# Reading a Nanobody Interface, One Mutation at a Time

The target is an HTH arsR-type domain-containing protein from unclassified Bdellovibrionales.

Target sequence: MVTNKNKYNCCSESSSDDIAAVRAADAELATLAKALGHPVRVHILRVLSQKQSCICGEIVEHVDGLAQSTVSQHLKILKEAGLIRGEIEGTSVCYCINLNGLKRLRVLISNV

Starting binder, a nanobody, numbered sequentially along the chain: EVQLVESGGGLVQAGGSLRLSCVASGISIDDNILAWYRQPPGNERDWVATIGKYGTAYADSVKGRFTVSRDNAKNTLYLQMNSLEPEDTATYYCWDLINKIWGQGTLVTVSS

The two are predicted to dock like this:
Amino acid sequence: MVTNKNKYNCCSESSSDDIAAVRAADAELATLAKALGHPVRVHILRVLSQKQSCICGEIVEHVDGLAQSTVSQHLKILKEAGLIRGEIEGTSVCYCINLNGLKRLRVLISNV
Amino acid sequence: EVQLVESGGGLVQAGGSLRLSCVASGISIDDNILAWYRQPPGNERDWVATIGKYGTAYADSVKGRFTVSRDNAKNTLYLQMNSLEPEDTATYYCWDLINKIWGQGTLVTVSS
Repeated sequence: MVTNKNKYNCCSESSSDDIAAVRAADAELATLAKALGHPVRVHILRVLSQKQSCICGEIVEHVDGLAQSTVSQHLKILKEAGLIRGEIEGTSVCYCINLNGLKRLRVLISNV
Repeated sequence: EVQLVESGGGLVQAGGSLRLSCVASGISIDDNILAWYRQPPGNERDWVATIGKYGTAYADSVKGRFTVSRDNAKNTLYLQMNSLEPEDTATYYCWDLINKIWGQGTLVTVSS
């Protein structure tokens, strides 16, 4: 009883399987964190998170004070990191939050 | 709903090779972090390998012998196991690190 209780209570944390796998994904966490490392990109994520649908057309209308080319560069960075998705509809691009990408970031950072 | 289904397990002689498959549904494996674990008979589940968008990592006990890969078109994760040893005998599981979903497992038996 005591040895089993002490062994399991003291040192057997079942989250160690999760932690080992998460530590092995350091490159993934670093890429996601780097993509967030700009205030404009954080703001873009907030805007997209507040929408219940994608934003089609010029997203610059939703992010004050920036040129379209600057917004497009930030969108590319977020999309390549997997925090947003972009799909072409006709002549427009529609951008959507990638909820799985945000969940991925939450899981990885919470185990640092 | 996320589901992972492993296959490819079986009986193999020491020194042999085997390739395991893990077919995913309800997620895109290219937008996720997946891992292989194994549980030897009567023992705890051990981490084997992790694959994310930007890299792979392996447990020391399998480095150089096992290779994890994926086929995004088939939404399938693979584990190529070479130079198998009796100590590799285990039930092999794939695991979705983000959604915390396990597959059902596939048994690998390595005989001398």

Every structure and every outcome here is computed, the view of a structure prediction model rather than a laboratory measurement.

## G52L/K53T

What happens when two neighbors in the binder's CDR2 change together, Gly52 to the bulky, greasy leucine and Lys53 to the small, uncharged threonine?

Prediction: the design ranks worse than the starting binder, which remains the parent sequence. The model settles on no reliable pose for either version, so there are no contacts to compare. The result stands without a structural explanation, and the two mutations cannot be separated.

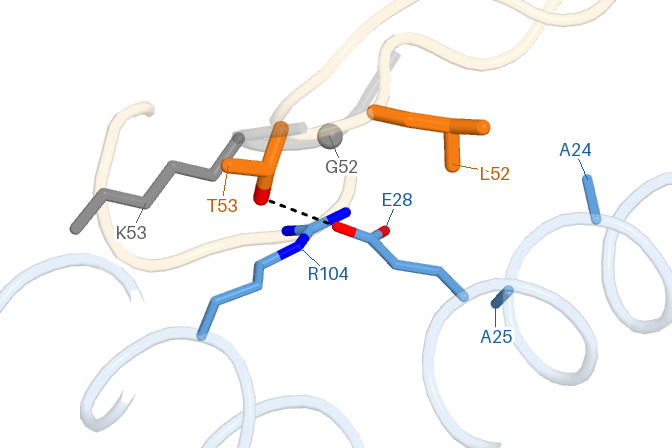
G52L/K53T, with the old binder laid onto the new pose, near target residues Ala24, Ala25, Glu28 and Arg104; old side chains are gray, new ones orange and target residues blue. Each close-up shows one of several predicted models, with close polar atoms joined by dashes; only those that persist from model to model count as bonds in the text.

## Y54F

Next door in CDR2 sits Tyr54. What does the binder gain or lose if the ring stays but its hydroxyl goes?

Prediction: this design ranks better, and it becomes the parent sequence. Where the model previously offered no dependable pose, Phe54 now has one: its backbone hydrogen-bonds to the target's Glu28, and its ring rests against Glu28, Thr31 and Ala81. One inference is that a ring without a polar hydroxyl sits more comfortably beside a nonpolar residue such as Ala81.

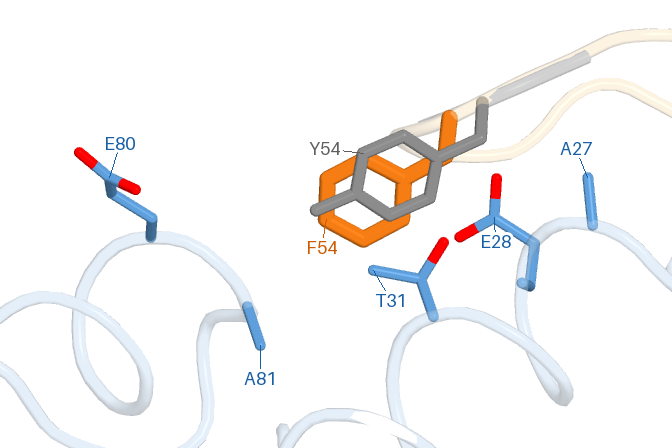
Y54F, with target residues Ala27, Glu28, Thr31, Glu80 and Ala81.

## K53L

With Phe54 in place, Lys53 comes up again, alone this time. Can leucine replace it, trading a long charged chain for a shorter hydrophobic one?

Prediction: the design scores far below the parent sequence, which is kept. Lys53 had a backbone hydrogen bond to the target's Glu28; with Leu53, the model no longer commits to a pose. The contacts do not say why, since that bond came from the backbone, which leucine also has.

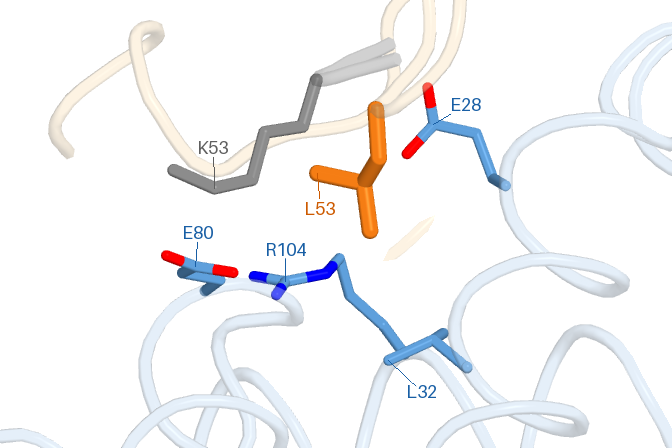
K53L, with the variant laid onto the earlier design's pose, near target residues Glu28, Leu32, Glu80 and Arg104.

## G52I

Gly52 has no side chain at all. What if it receives isoleucine, which is hydrophobic and branched close to the backbone?

Prediction: far worse, and the parent sequence is unchanged. Gly52 made only a light contact with the target's Glu28, yet the variant loses the trusted pose altogether. A plausible inference is crowding: a position that tolerates glycine beside the target may have no room for a bulky side chain.

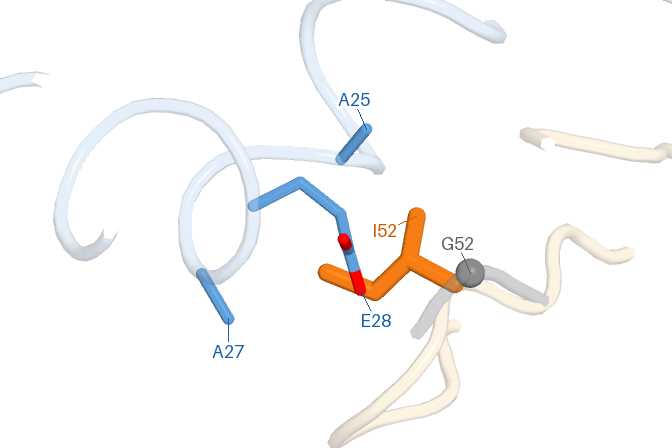
G52I, with the variant laid onto the earlier design's pose, near target residues Ala25, Ala27 and Glu28.

## G52K

Would lysine do better at the same glycine? It is long and flexible, and its positive charge is opposite to that of a glutamate.

Prediction: it would not; the design ranks far below the parent sequence, which again carries forward. The slight contact between Gly52 and the target's Glu28 disappears along with any confident placement. Opposite charge alone evidently does not rescue the prediction, and the added size may again be the difficulty.

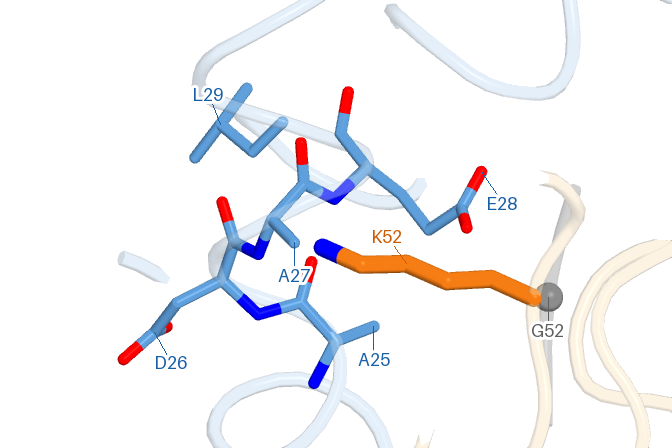
G52K, with the variant laid onto the earlier design's pose, near target residues Ala25, Asp26, Ala27, Glu28 and Leu29.

## K53L/G55A

Now K53L returns with a partner. Two positions along CDR2, Gly55 becomes alanine, gaining a single methyl group. Does the pair behave like K53L alone?

Prediction: the pair scores above the parent sequence and replaces it. Leu53 keeps the backbone hydrogen bond to the target's Glu28 and now also packs against Arg104, while Ala55 preserves the backbone hydrogen bond that Gly55 made to Glu28. Compared with K53L alone, the added G55A makes the difference. Perhaps alanine, less flexible than glycine, steadies the loop, though G55A by itself remains untested.

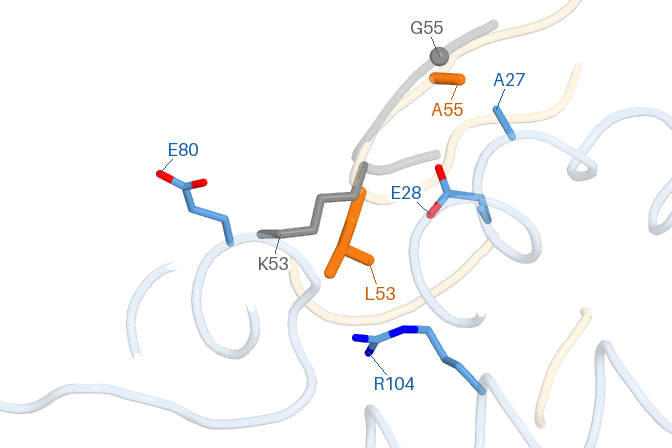
K53L/G55A, with target residues Ala27, Glu28, Glu80 and Arg104.

## F54H

Phe54 is aromatic and hydrophobic. Histidine is aromatic too, but smaller and more polar. Does the exchange matter?

Prediction: hardly; the design ranks about level with the parent sequence, which stays in place. His54 keeps the backbone hydrogen bond to the target's Glu28 and the packing on Glu28 and Thr31, but gives up contact with Glu80 and Ala81. Elsewhere, the backbone of the binder's Asp31 gains a hydrogen bond to Asn100. These losses and gains may roughly offset each other.

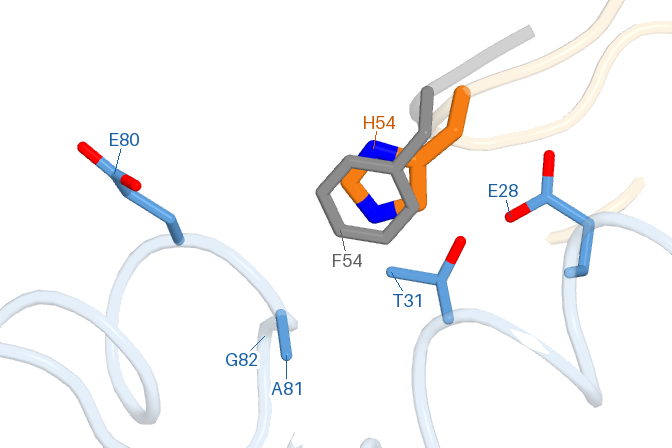
F54H, with target residues Glu28, Thr31, Glu80, Ala81 and Gly82.

## G52S/F54R/A57R

What if three CDR2 positions change at once: Gly52 to small, polar serine, and both Phe54 and Ala57 to long, positively charged arginine?

Prediction: the triple design falls far below the parent sequence, which is retained. Phe54 had its backbone bond to the target's Glu28 and packing on Glu28, Thr31, Glu80 and Ala81; Gly52 and Ala57 only grazed Glu28 and Ala24. None of this survives in a confident pose. Replacing a hydrophobic ring and a small side chain with two bulky charges could be too disruptive, but no single mutation can be blamed.

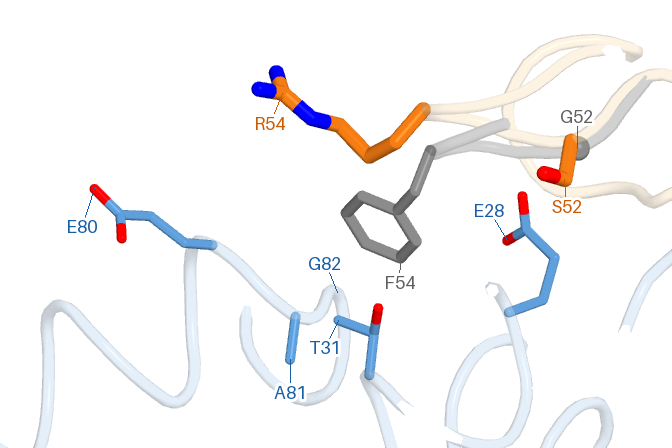
F54R and G52S, with the variant laid onto the earlier design's pose, near target residues Glu28, Thr31, Glu80, Ala81 and Gly82.

## I98V

Attention moves to CDR3. Ile98 and valine are both branched and hydrophobic, with valine one carbon shorter. Can so small a trim be noticed?

Prediction: yes, and strongly; the design ranks far worse, so the parent sequence keeps Ile98. That side chain packs against the target's Lys103, Arg104 and Val107, and with Val98 the model loses its hold on the pose. The likely inference is that the shorter side chain fills this site less well.

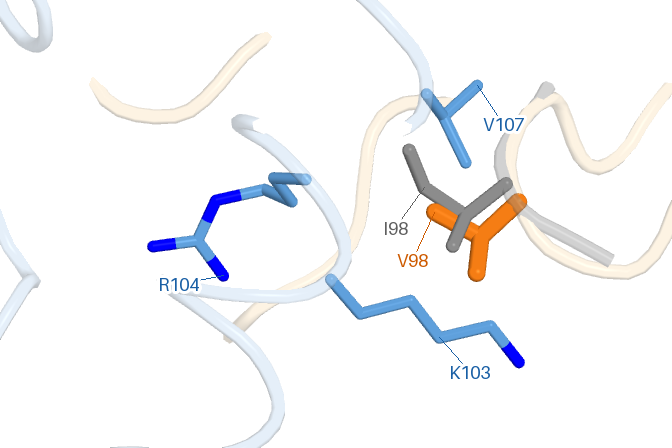
I98V, with the variant laid onto the earlier design's pose, near target residues Lys103, Arg104 and Val107.

## L53W

Leu53 now occupies CDR2. Would tryptophan, much larger and aromatic, make more of the same position?

Prediction: the design scores far below the parent sequence, and Leu53 stays. Leucine combined a backbone hydrogen bond to the target's Glu28 with packing on Arg104; the tryptophan version has no pose to rely on. Sheer bulk is a reasonable suspect.

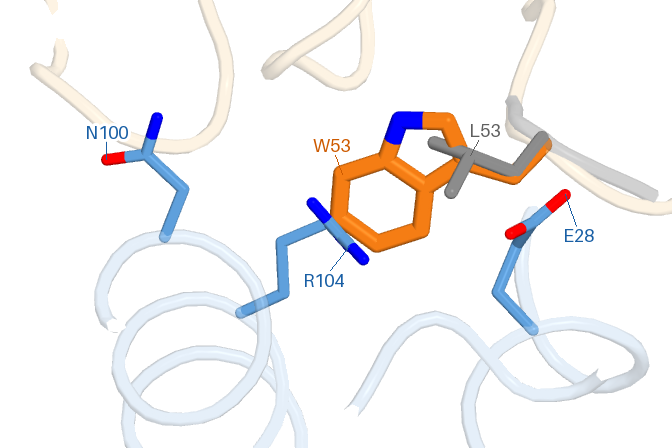
L53W, with the variant laid onto the earlier design's pose, near target residues Glu28, Asn100 and Arg104.

## I98K

Back in CDR3, what if Ile98 becomes lysine, exchanging a compact hydrophobic group for a long chain with a positive charge?

Prediction: far worse again, with no change to the parent sequence. The packing of Ile98 on the target's Lys103, Arg104 and Val107 is no longer confidently predicted. Two of those three neighbors are themselves positively charged, so repulsion is a natural inference.

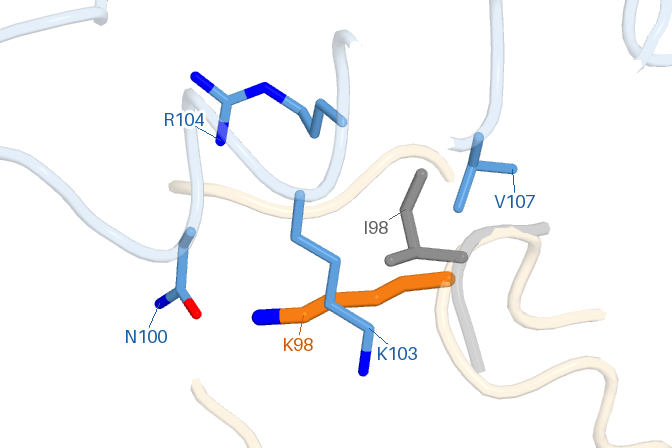
I98K, with the variant laid onto the earlier design's pose, near target residues Asn100, Lys103, Arg104 and Val107.

## I33V/L97R

Consider one mutation in each of two loops: Ile33 in CDR1 shortens to valine, while Leu97 in CDR3 becomes a large, charged arginine. How does the pair fare?

Prediction: it ranks far below the parent sequence, which is kept. Ile33 had packed on the target's Glu28, Arg104 and Leu108, and Leu97 had lightly touched Val107 and Leu108. Neither contact remains in a confident pose. A charge placed beside Val107 and Leu108 may be unwelcome, but the pair does not reveal which mutation did the damage.

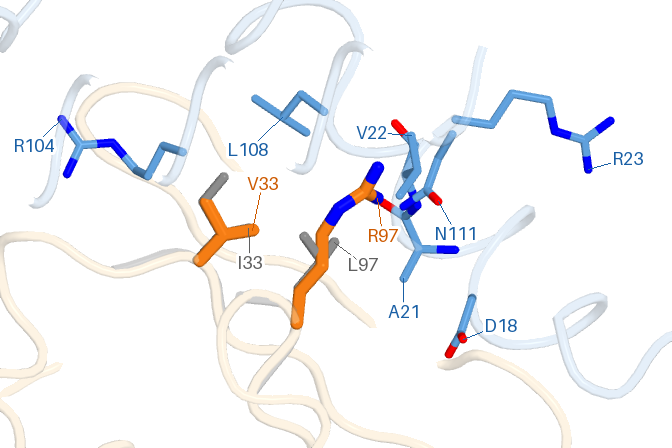
L97R/I33V, with the variant laid onto the earlier design's pose, near target residues Asp18, Ala21, Val22, Arg23, Arg104, Leu108 and Asn111.

## L97A

Now Leu97 is tested alone. How much does its side chain matter if alanine cuts it back to one methyl group?

Prediction: a great deal; the design scores far lower, and the parent sequence holds. Leu97 made only light contact with the target's Val107 and Leu108, yet its loss leaves no dependable pose. Alanine is probably too small to cover those hydrophobic residues.

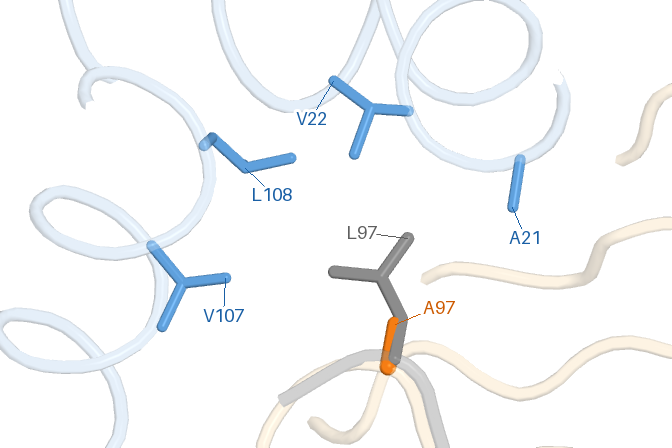
L97A, with the variant laid onto the earlier design's pose, near target residues Ala21, Val22, Val107 and Leu108.

## I33L

Ile33 and leucine contain the same atoms in a different arrangement. In CDR1, does the position of the branch matter?

Prediction: it does; this design ranks worse, though not drastically, and Ile33 remains in the parent sequence. Isoleucine packed on the target's Glu28, Arg104 and Leu108, whereas Leu33 keeps only a faint touch on Leu108. Since size and polarity barely change, side-chain shape is the likely reason.

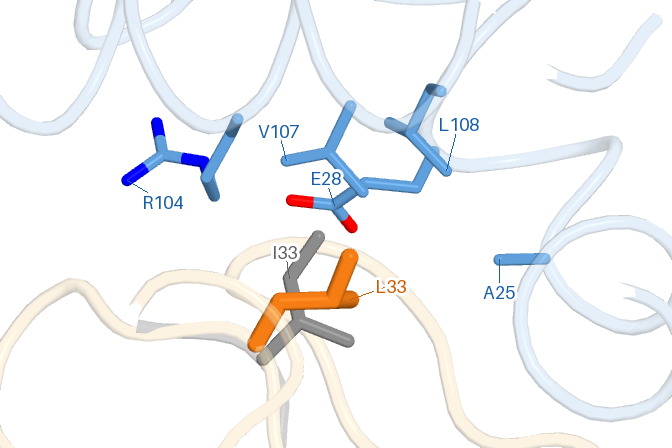
I33L, with target residues Ala25, Glu28, Arg104, Val107 and Leu108.

## D31T/F54R/I98Q

What if all three CDRs change together? Asp31 gives up its negative charge for threonine, Phe54 becomes arginine, and Ile98 becomes the polar, uncharged glutamine.

Prediction: the design lands far below the parent sequence, which goes forward untouched. Asp31 had packed on the target's Asn100 and bonded to Arg104 through both its backbone and a salt bridge. Phe54 had its contacts around Glu28 and Ala81, and Ile98 its packing on Lys103, Arg104 and Val107. All vanish from confident view. Losing the charge that pairs with Arg104 could contribute, but the share of each mutation is unknown.

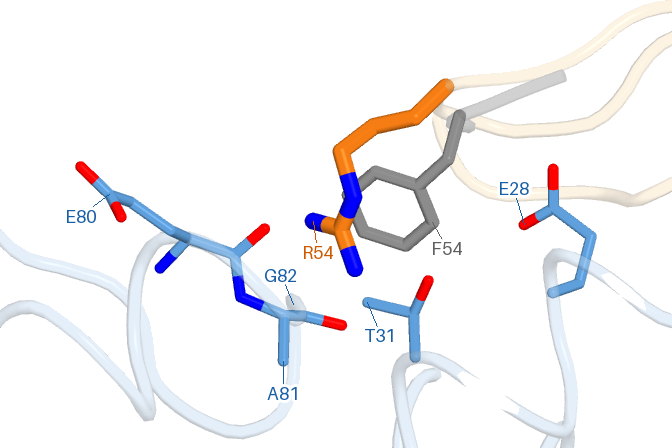
F54R, with the variant laid onto the earlier design's pose, near target residues Glu28, Thr31, Glu80, Ala81 and Gly82.

## T50L

Thr50 opens CDR2 with a small, partly polar side chain. What does a larger, fully hydrophobic leucine do there?

Prediction: the design ranks better and becomes the parent sequence. The direct contacts do not obviously explain it: Thr50 packed on the target's Ala24, while Leu50 only skims Ala21 and Ala24. The binder's Ala55, however, now packs on Ala24 and Glu28. A hydrophobic side chain does suit alanine neighbors, but that is a tentative reading.

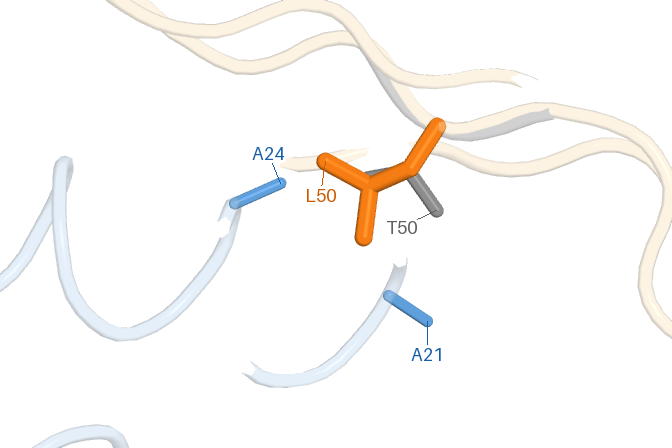
T50L, with the old binder laid onto the new pose, near target residues Ala21 and Ala24.

## L50K/A55N/A59Y

Three CDR2 positions move together: Leu50 to charged lysine, Ala55 to polar asparagine, and Ala59 to large, aromatic tyrosine. Does the loop accept them?

Prediction: the design scores far below the parent sequence, so Leu50, Ala55 and Ala59 all stay. Leu50 had brushed the target's Ala21 and Ala24; Ala55 had packed on Ala24 and Glu28, with a backbone hydrogen bond to the latter; Ala59 had packed on Asp17. No confident pose preserves them. All three replacements are larger or more polar than what they displace, which may be the trouble, but their effects cannot be untangled.

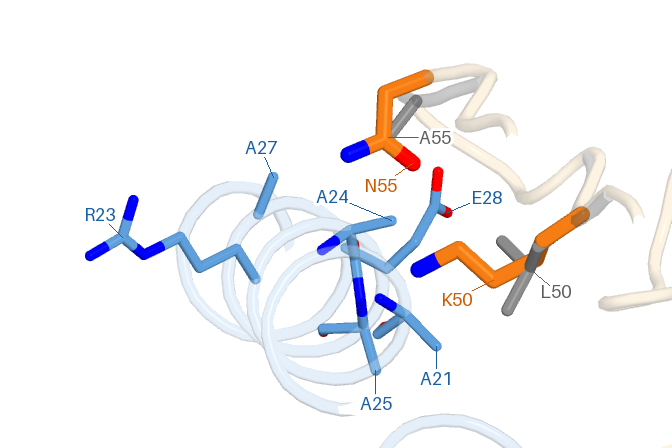
A55N/L50K, with the variant laid onto the earlier design's pose, near target residues Ala21, Arg23, Ala24, Ala25, Ala27 and Glu28.

## I29V/L97Y/K100S

Here Ile29 in CDR1 shortens to valine, while in CDR3 Leu97 becomes tyrosine and Lys100 becomes small, uncharged serine. What does the combination do?

Prediction: it ranks better than the parent sequence and takes its place. Tyr97 packs on the target's Val107 and Leu108 and hydrogen-bonds to Asn111, where Leu97 made only light contact with all three. Positions 29 and 100 have no steady target contact before or after, and Ala55 loses its packing on Glu28. Tyrosine's ring and hydroxyl plausibly suit this mixed surface, but the gain belongs to the trio, not to any one member.

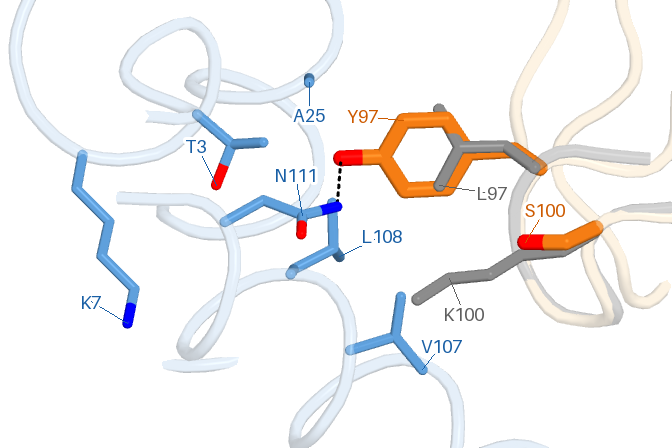
L97Y/K100S, with target residues Thr3, Lys7, Ala25, Val107, Leu108 and Asn111.

## The best design and what this target wants

The last design is the best overall. It ranks far better than the starting binder, and its predicted interface is held with moderate confidence.

Final sequence: EVQLVESGGGLVQAGGSLRLSCVASGISVDDNILAWYRQPPGNERDWVALIGLFATAYADSVKGRFTVSRDNAKNTLYLQMNSLEPEDTATYYCWDYINSIWGQGTLVTVSS

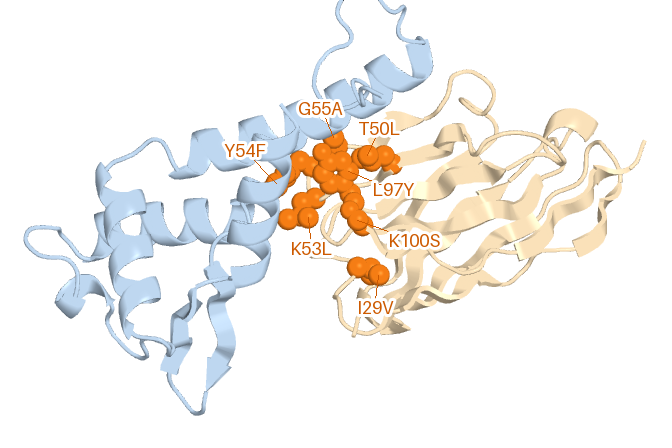
The whole final complex, with the target in pale blue, the binder in pale orange, and the side chains that differ from the start as orange spheres.

The predictions favor a compact CDR2 against the target's Glu28. Position 52 is best left as glycine, since isoleucine and lysine each rank far worse. Position 53 accepts leucine when Ala55 accompanies it, but not tryptophan. Position 54 favors an aromatic ring: phenylalanine improves on tyrosine, and histidine does about as well. Arginine there appears only in failing combinations, so its own effect is unproven. Leucine is favored at position 50, while the small alanines at 55 and 59 were replaced only as part of a group.

In CDR3, position 98 calls for isoleucine against Lys103, Arg104 and Val107; even valine falls far short, and lysine adds unwelcome charge. Position 97 needs more than alanine beside Val107 and Leu108, and tyrosine looks promising, though it arrived with two other mutations. In CDR1, Ile33 is favored over leucine, and Asp31 is worth keeping for its predicted salt bridge with Arg104, although its loss was never tested alone.

The modelled interface also includes contacts that no trial probed: Trp47 on Asp17, Ala20 and Ala21, and Asn99 with a hydrogen bond to Lys103. Asp60 hydrogen-bonds to Ser16 but sits near the like-charged Asp17, a possible weak spot.

Overall, the predictions favor well-fitted hydrophobic and aromatic side chains, with a negative charge facing Arg104. They advise against bulk at Gly52, trimming at positions 97 and 98, and positive charge beside Lys103 and Arg104.